# Exploring mutations in a minibinder for dihydroneopterin aldolase

The target is dihydroneopterin aldolase from the TACK group.

Target sequence: MREDPARRFFAQDLSDRERAAFEAGIALATLYHQFIGAPLPSTRRGVRALERAMEEAVKQQPYREHVEVHIERGGRRGRRGPYGYGSLTGEALRARVVVRYGRARVYAALRYVPELKFPLMYVERVEEC

Starting binder sequence: QFFSFSSYEERLKQIKAALKETLKELKEDDEESGESIKEYKKAFEKFIDKKKKEYKKYEKLLQ

The predicted pose of the binder on its target:
């Protein structure tokens, strides 16, 4: 990373691990709120194309080394957005991001957790590098 | 880009790009009809319009 023009606005003692976790949370939250409700294609190939486009969109912001998006089509087909059948729901959207900031790497995930009845965003792992 | 939280304009651009790339693949998909692709495009454009209205509302609240 050659430059971080926002660094001076963050706490002076903020660690790379803390910053990377923060950035991972923004990535997952943005992905979720930007795309929930989008209509789903009817074929596996079409769904994969949408997944790839979402990965590319999320990857355009800084520090995001890797983005995976997986849309489960089977689930609750009875749920309908305002645009008809097969809208992207929180139950269907799964994502993983790898964020590198300085000497830290964070692995974070978004997935529906049935026991919580919630599309949870959480840090899976943090490592030094 | 320097900032992890994208502007509303950038988000709309990304959503529009997602439609463009998805349509490109659907047109190459032997299992998709031209009629089905047109219906999908219409549905996605309505989604984009909804996002535009949402983002305009938020921008007004920030003024």
């Amino acid at each position: 990373m050659r430059e971080d023009p926002a660094r001076r606005f963050f706490a002076q003692d903020l660690s790379d691990r803390e910053r990377a976790a923060f950035e991972a949370g923004i990535a997952l939250a943005t992905l979720y709120h930007q795309f929930i409700g989008a209509p789903l294609p009817s074929t596996r190939r079409g769904v994969r194309a949408l997944e790839r486009a979402m990965e590319e969109a999320v990857k355009q912001q800084p520090y995001r080394e890797h983005v995976e998006v997986h849309i489960e089509r089977g689930g609750r087909r009875g749920r309908r957005g305002p645009y008809g059948y097969g809208s992207l729901t929180g139950e269907a959207l799964r994502a993983r991001v790898v964020v590198r900031y300085g000497r830290a790497r964070v692995y974070a995930a978004l997935r529906y957790v049935p026991e919580l009845k919630f599309p949870l965003m959480y840090v899976e792992r943090v490592e030094e590098c | 880009q320097f900032f992890s939280f994208s502007s509303y304009e950038e988000r709309l651009k990304q959503i529009k790009a997602a439609l463009k790339e998805t349509l490109k693949e659907l047109k190459e998909d032997d299992e998709e009809s031209g009629e089905s692709i047109k219906e999908y495009k219409k549905a996605f454009e309505k989604f984009i319009d909804k996002k535009k209205k949402e983002y305009k509302k938020y921008e007004k609240l920030l003024q």

All structures and changes in binding described here are computed predictions, not measurements.

## Y40D and F44Y

What happens when the binder's second helix takes Y40D and F44Y? The pair is predicted to impair binding severely, so the starting design stays. Binder Y40 lies against target P39, L40 and P41 and hydrogen-bonds to the P39 backbone, whereas the short aspartate makes no lasting contact. Binder Y44 now bonds to that backbone, but apparently cannot make up for the missing ring.

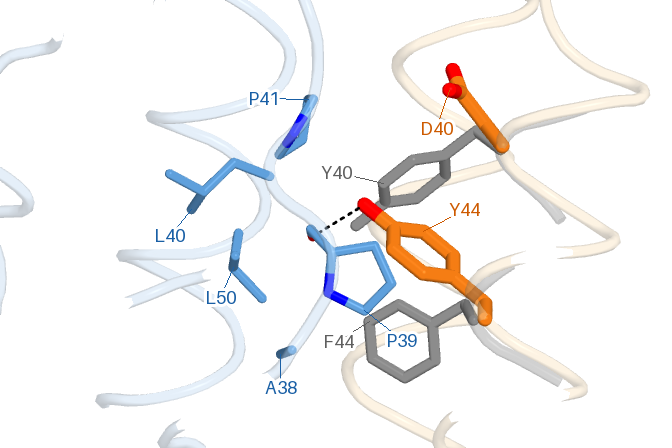
Y40D and F44Y near target A38, P39, L40 and P41, with old side chains gray, new ones orange and target residues blue. Here and below, any dashes link polar atoms that lie close in one sampled model; the text goes by what most predictions agree on, which may be fewer bonds.

## F3L and I15L

How do two leucines, F3L and I15L, fare? Predicted binding is essentially unchanged, and neither is kept. In the binder's opening loop, position 3 trades target P5 for I26. In its first helix, L15 meets target Q34 and F35 just as the similarly sized isoleucine does.

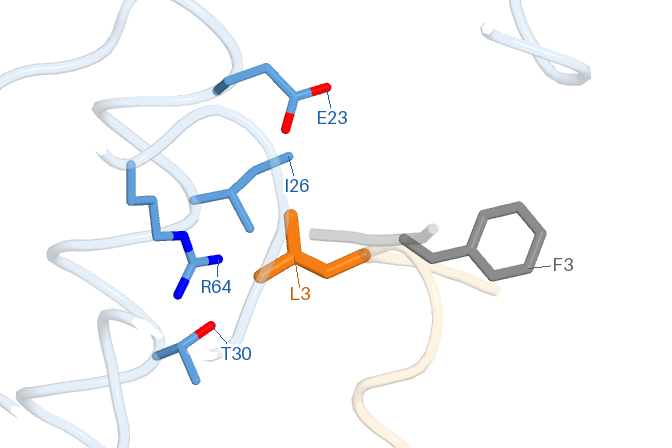
F3L near target I26 and T30, with the old binder overlaid on the new pose.

## S4T, T22D and L26F

What follows from S4T, T22D and L26F? This candidate is predicted to be very harmful to binding and is dropped. Binder position 4 loses its hydrogen bonds to target E23 and R64, while binder D22 sits near the like-charged target E56. Binder F26 reaches target R45 and A49, but the whole binder shifts. Both lost bonds and repulsion may contribute.

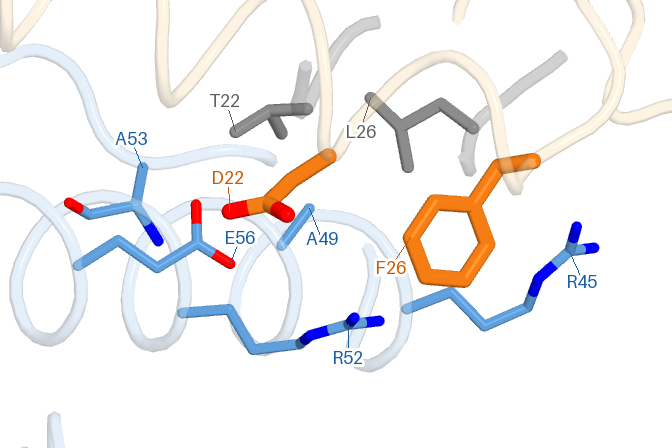
T22D and L26F near target R45, A49, R52 and E56, with the old binder overlaid on the new pose.

## Q1I, Y40H and F47D

Do Q1I, Y40H and F47D help or hurt? They are predicted to impair binding greatly and are discarded. Originally, binder Q1 hydrogen-bonds to target Q61, while binder Y40 and F47 cover much of the target stretch from F35 to P41. The candidate cannot be placed reliably, so its contacts are unknown, but polar replacements plausibly suit that nonpolar surface poorly.

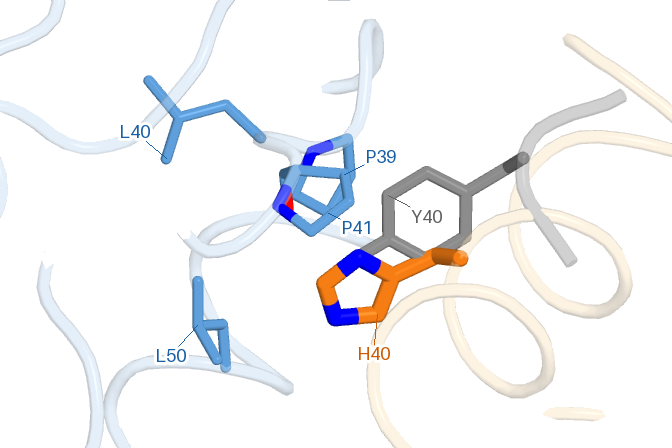
Y40H with target P39, L40, P41 and L50.

## R11H and L26T

What about R11H and L26T in the first helix? A large loss of binding is predicted, and the starting design stands. Binder H11 still touches target Q34 but lacks the hydrogen bond made by the R11 backbone, and binder position 26 remains peripheral. The binder moves and its opening loop loses contacts with target P5 and E23, though neither mutation can be singled out.

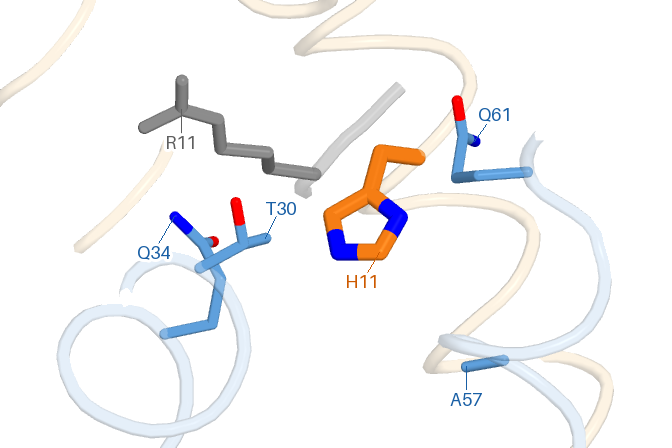
R11H near target T30, Q34, A57 and Q61.

## F5Q and D29E

Where do F5Q and D29E lead? Together they are predicted to improve binding, and this candidate becomes the best design so far. Binder Q5 touches target I26, as phenylalanine does. Between the binder's helices, E29 keeps the hydrogen bond to target T43, adds a salt bridge to target R45 and bonds to the target G46 backbone. Glutamate's extra reach may explain the gain, although it is not tested alone.

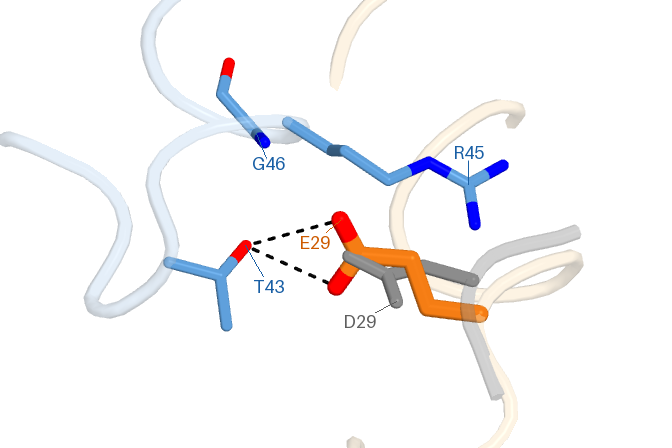
D29E beside target T43, R45 and G46.

## S4F, E32L and F47W

How does this design respond to S4F, E32L and F47W? The combination is predicted to be harmful and is set aside. Binder W47 gains a hydrogen bond to the target G37 backbone. However, binder F4 gives up the bonds to target E23 and R64, and binder L32 cannot keep the one to target S42. Those polar losses may outweigh the gain.

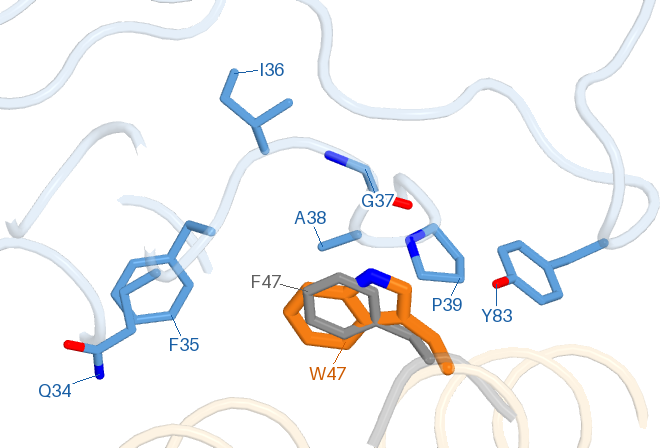
F47W against target F35, G37, A38 and P39.

## Y40M, A43L and K46F

What do Y40M, A43L and K46F do in the second helix? They are predicted to impair binding sharply, and none is retained. Binder M40 still touches target L40 and P41, but loses tyrosine's hydrogen bonds to target P39 and Y85. Binder L43 reaches target Y83, which binder position 46 leaves. Hydrophobicity alone may be insufficient at position 40.

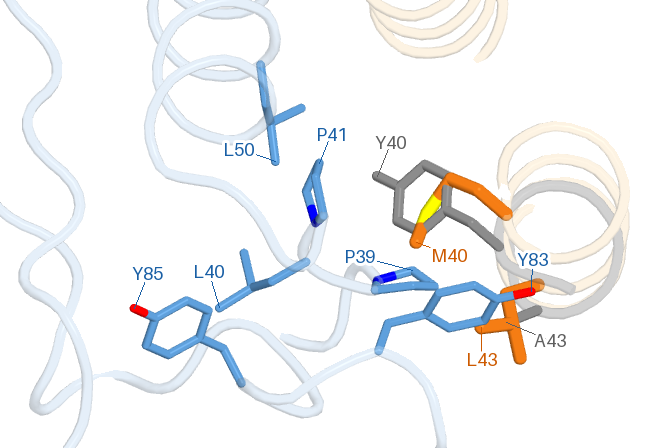
Y40M and A43L near target P39, L40, P41, Y83 and Y85.

## A18K, E29V and F44M

What comes of A18K, E29V and F44M? Predicted binding falls steeply, so the candidate is rejected. Binder V29 loses glutamate's links to target T43, R45 and G46, while binder M44 stays against target A38 and P39. The long binder K18 lies along the target helix from A53 to Q60, and the binder shifts, perhaps to make room.

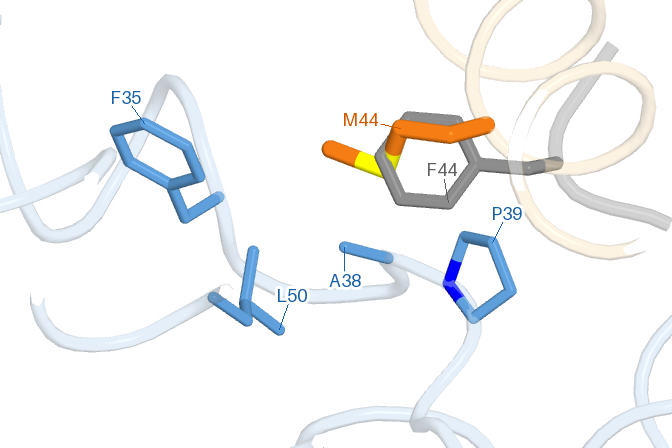
F44M near target F35, A38, P39 and L50.

## S6P, Q14N and T22V

How do S6P, Q14N and T22V turn out? They are predicted to be helpful, and all three join the best design so far. Binder P6 rests on target T30 and Q61, which serine only grazes. Binder V22 keeps target P41 and adds A49 and L50, a nonpolar patch suited to valine. The shorter binder N14 still hydrogen-bonds to target Q34, but no longer to Q60 or A57. Closer packing plausibly outweighs those losses.

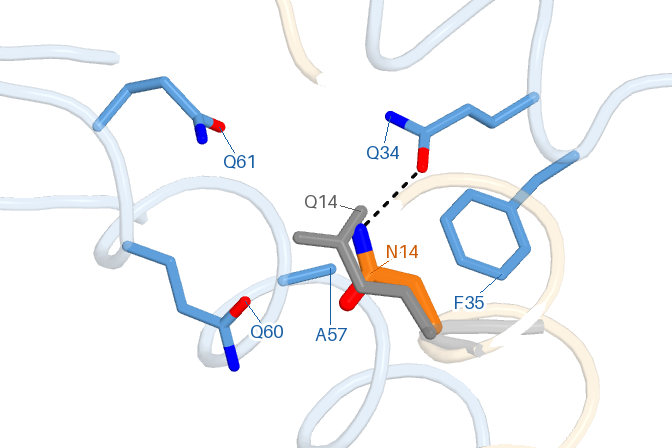
Q14N near target Q34, A57 and Q60.

## F3L and K27Y

What is the effect of F3L and K27Y? They are predicted to be harmless but offer no gain, and are not adopted. Binder position 3 only brushes the target with either side chain, and position 27 in the first helix makes no lasting contact, which probably explains the tolerance.

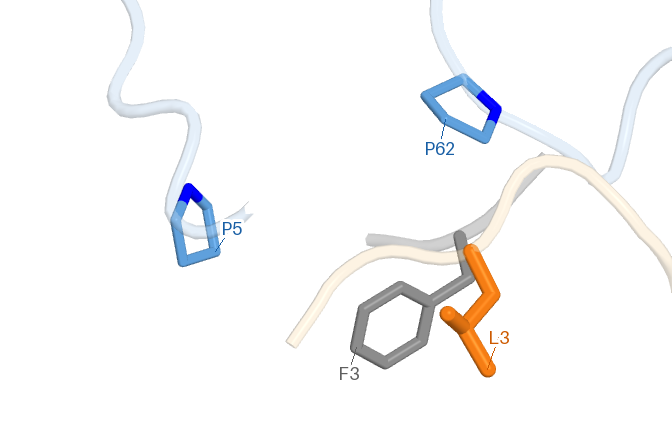
F3L near target P5 and P62.

## F2N, K13E and A17Q

Do F2N, K13E and A17Q alter the picture? Predicted binding stays level, leaving the best design so far in place. Binder position 2 exchanges contact with target P5 for a hydrogen bond to the target Q60 backbone, apparently an even trade. Binder positions 13 and 17 have no stable partner before or after.

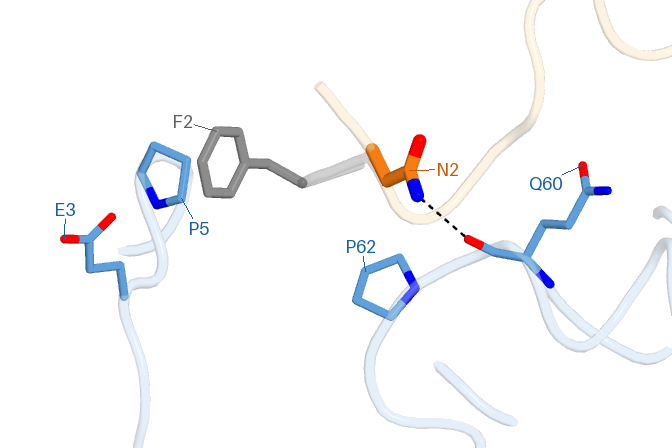
F2N near target P5, Q60 and P62.

## E25D and F44Y

How does a candidate with E25D and F44Y compare? The pair is predicted to impair binding and is left behind. Binder D25 gains a salt bridge to target R52 but leaves target R45, and binder Y44 keeps target P39 but loses A38. Binder E32 also lets go of target S42 and T43. The new salt bridge seems too little compensation.

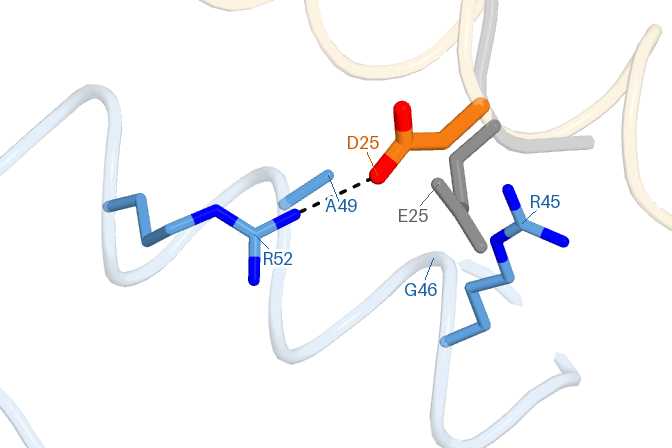
E25D near target R45, A49 and R52.

## P6S and A18Y

What if the binder takes P6S and A18Y? These mutations are predicted to be very harmful, and both are dropped. Restoring serine removes proline's snug contact with target T30 and Q61. Binder Y18 presses against target F35, A53 and A57, while binder N14 loses its bond to target Q34. As with lysine, bulk at position 18 may disturb neighboring contacts.

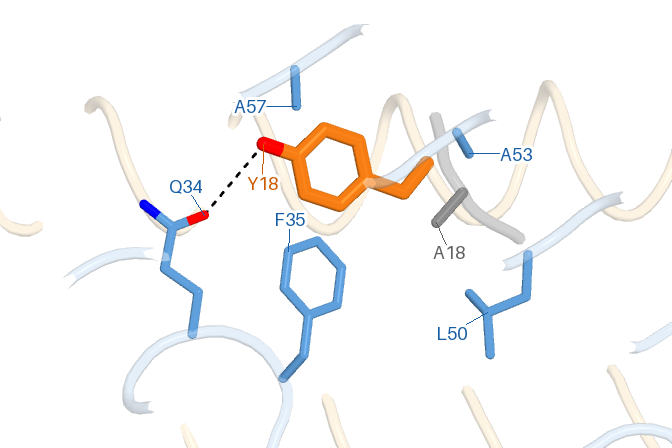
A18Y near target F35, A53 and A57.

## I15L and E21A

What do I15L and E21A bring to the first helix? Their predicted effect is neutral, and neither is carried forward. Binder L15 preserves the nonpolar contact with target F35. Binder E21 only skims target A49 and A53, so trimming it probably costs little.

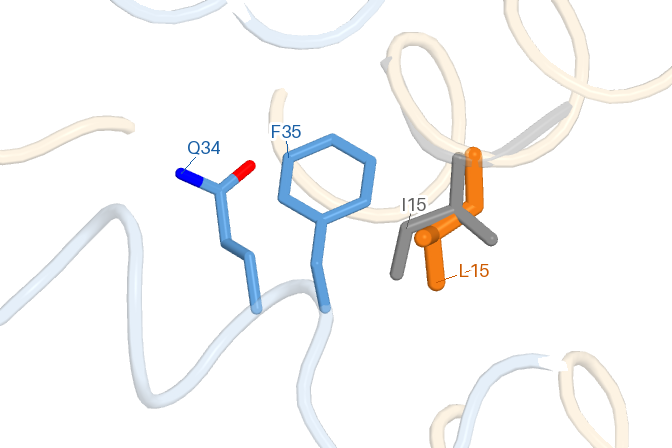
I15L beside target Q34 and F35.

## F2N and S36G

How does F2N fare alongside S36G? The pair is predicted to be harmless, without displacing the best design so far. Binder N2 again bonds to the target Q60 backbone. Binder G36 loses serine's side-chain hydrogen bond to target Y85 but keeps the backbone one, suggesting that the hydroxyl is dispensable.

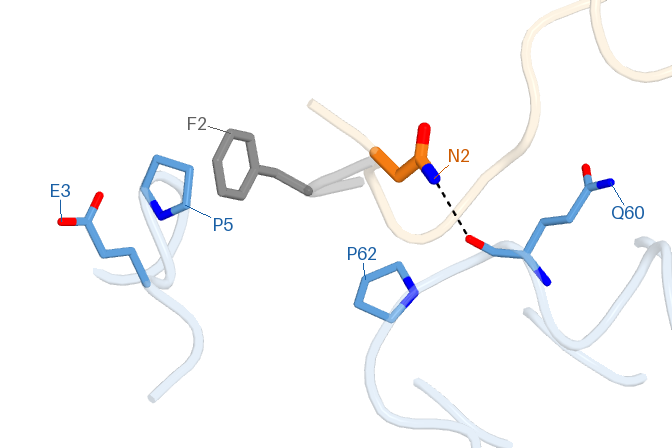
F2N with target E3, P5 and Q60.

## F2N and E21A

And when F2N is paired with E21A? Little changes in predicted binding, so neither is kept. Binder position 2 makes the same swap from target P5 to Q60, and binder position 21 stays at the fringe of target A49 and A53.

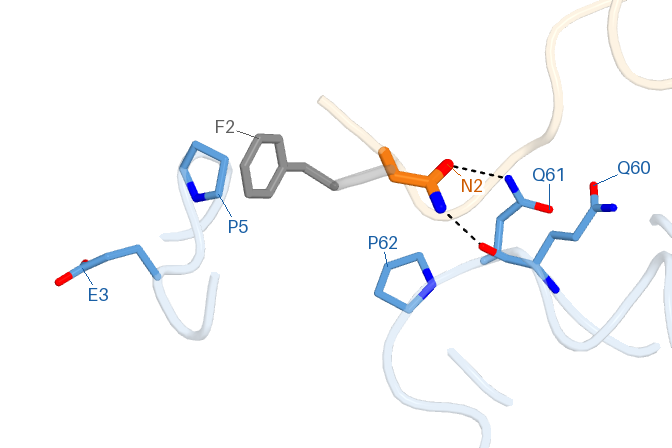
F2N near target P5, Q60, Q61 and P62.

## S36H, A43W and F47L

What results from S36H, A43W and F47L? The trio is predicted to impair binding heavily and is discarded. Binder H36 bonds to the target L40 backbone, and binder W43 spreads over target F35, A38 and P39. Binder L47, however, loses target I36 through P39. The binder shifts and its S4 loses target E23 and R64, so redistributing bulk may disrupt even distant contacts.

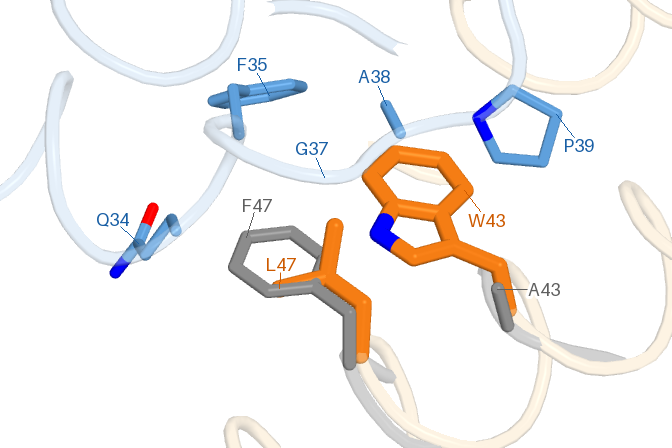
F47L and A43W near target F35, A38 and P39, with the old binder overlaid on the new pose.

## E10Q and I15L

Where do E10Q and I15L leave the design? Binding is predicted to stay about the same, and they are not adopted. Binder L15 again meets target F35. Binder Q10 adds a hydrogen bond to target Q60, and the contacts do not explain why this brings no benefit.

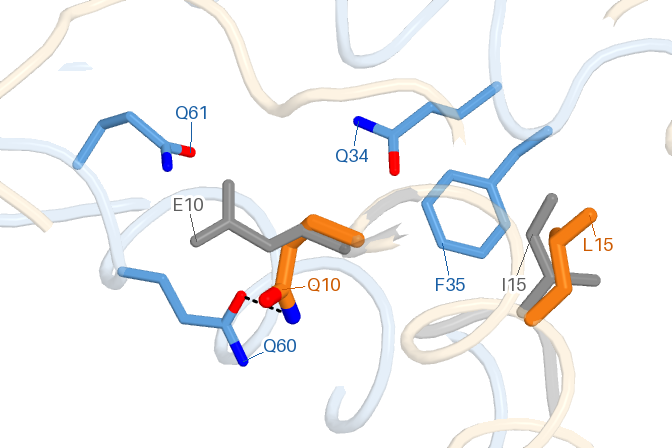
I15L and E10Q near target F35, Q60 and Q61.

## The overall best design and what the target favors

The best design overall carries F5Q, S6P, Q14N, T22V and D29E, and is predicted to bind better than the start.

Final binder sequence: QFFSQPSYEERLKNIKAALKEVLKELKEEDEESGESIKEYKKAFEKFIDKKKKEYKKYEKLLQ

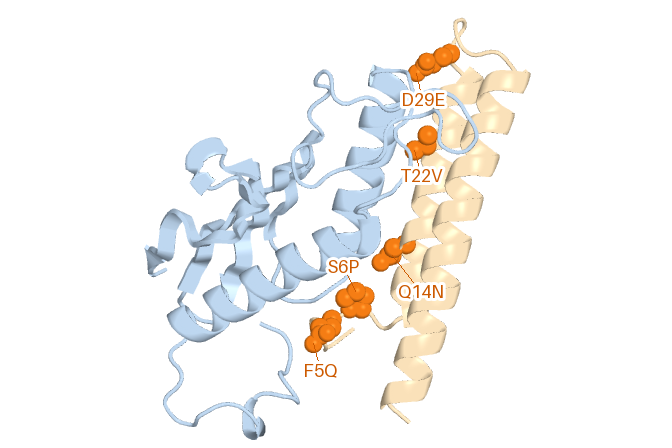
The final complex, with the target pale blue, the binder pale orange and side chains that differ from the start as orange spheres.

Because the mutations come in groups, preferences at single positions are inferences. The predictions favor aromatic side chains over the target stretch from F35 to P41: binder Y40, which also hydrogen-bonds to the target backbone, and binder F44 and F47. In the binder's first helix, they favor a small residue at 18, isoleucine or leucine at 15 against target F35, and valine at 22 against target P41, A49 and L50. Binder P6 adds nonpolar contact with target T30 and Q61.

Around this core, the predictions favor well-placed polar groups: binder S4 for target E23 and R64, an amide at binder 14 for target Q34, and glutamates at binder 25, 29 and 32 near target S42, T43 and R45. Binder positions 2, 3, 10, 13, 17, 21 and 27 tolerate the substitutions tried.

The predictions argue against replacing the binder's three central aromatics or S4, enlarging its A18 or A43, putting an acid at 22, or making 29 or 32 nonpolar.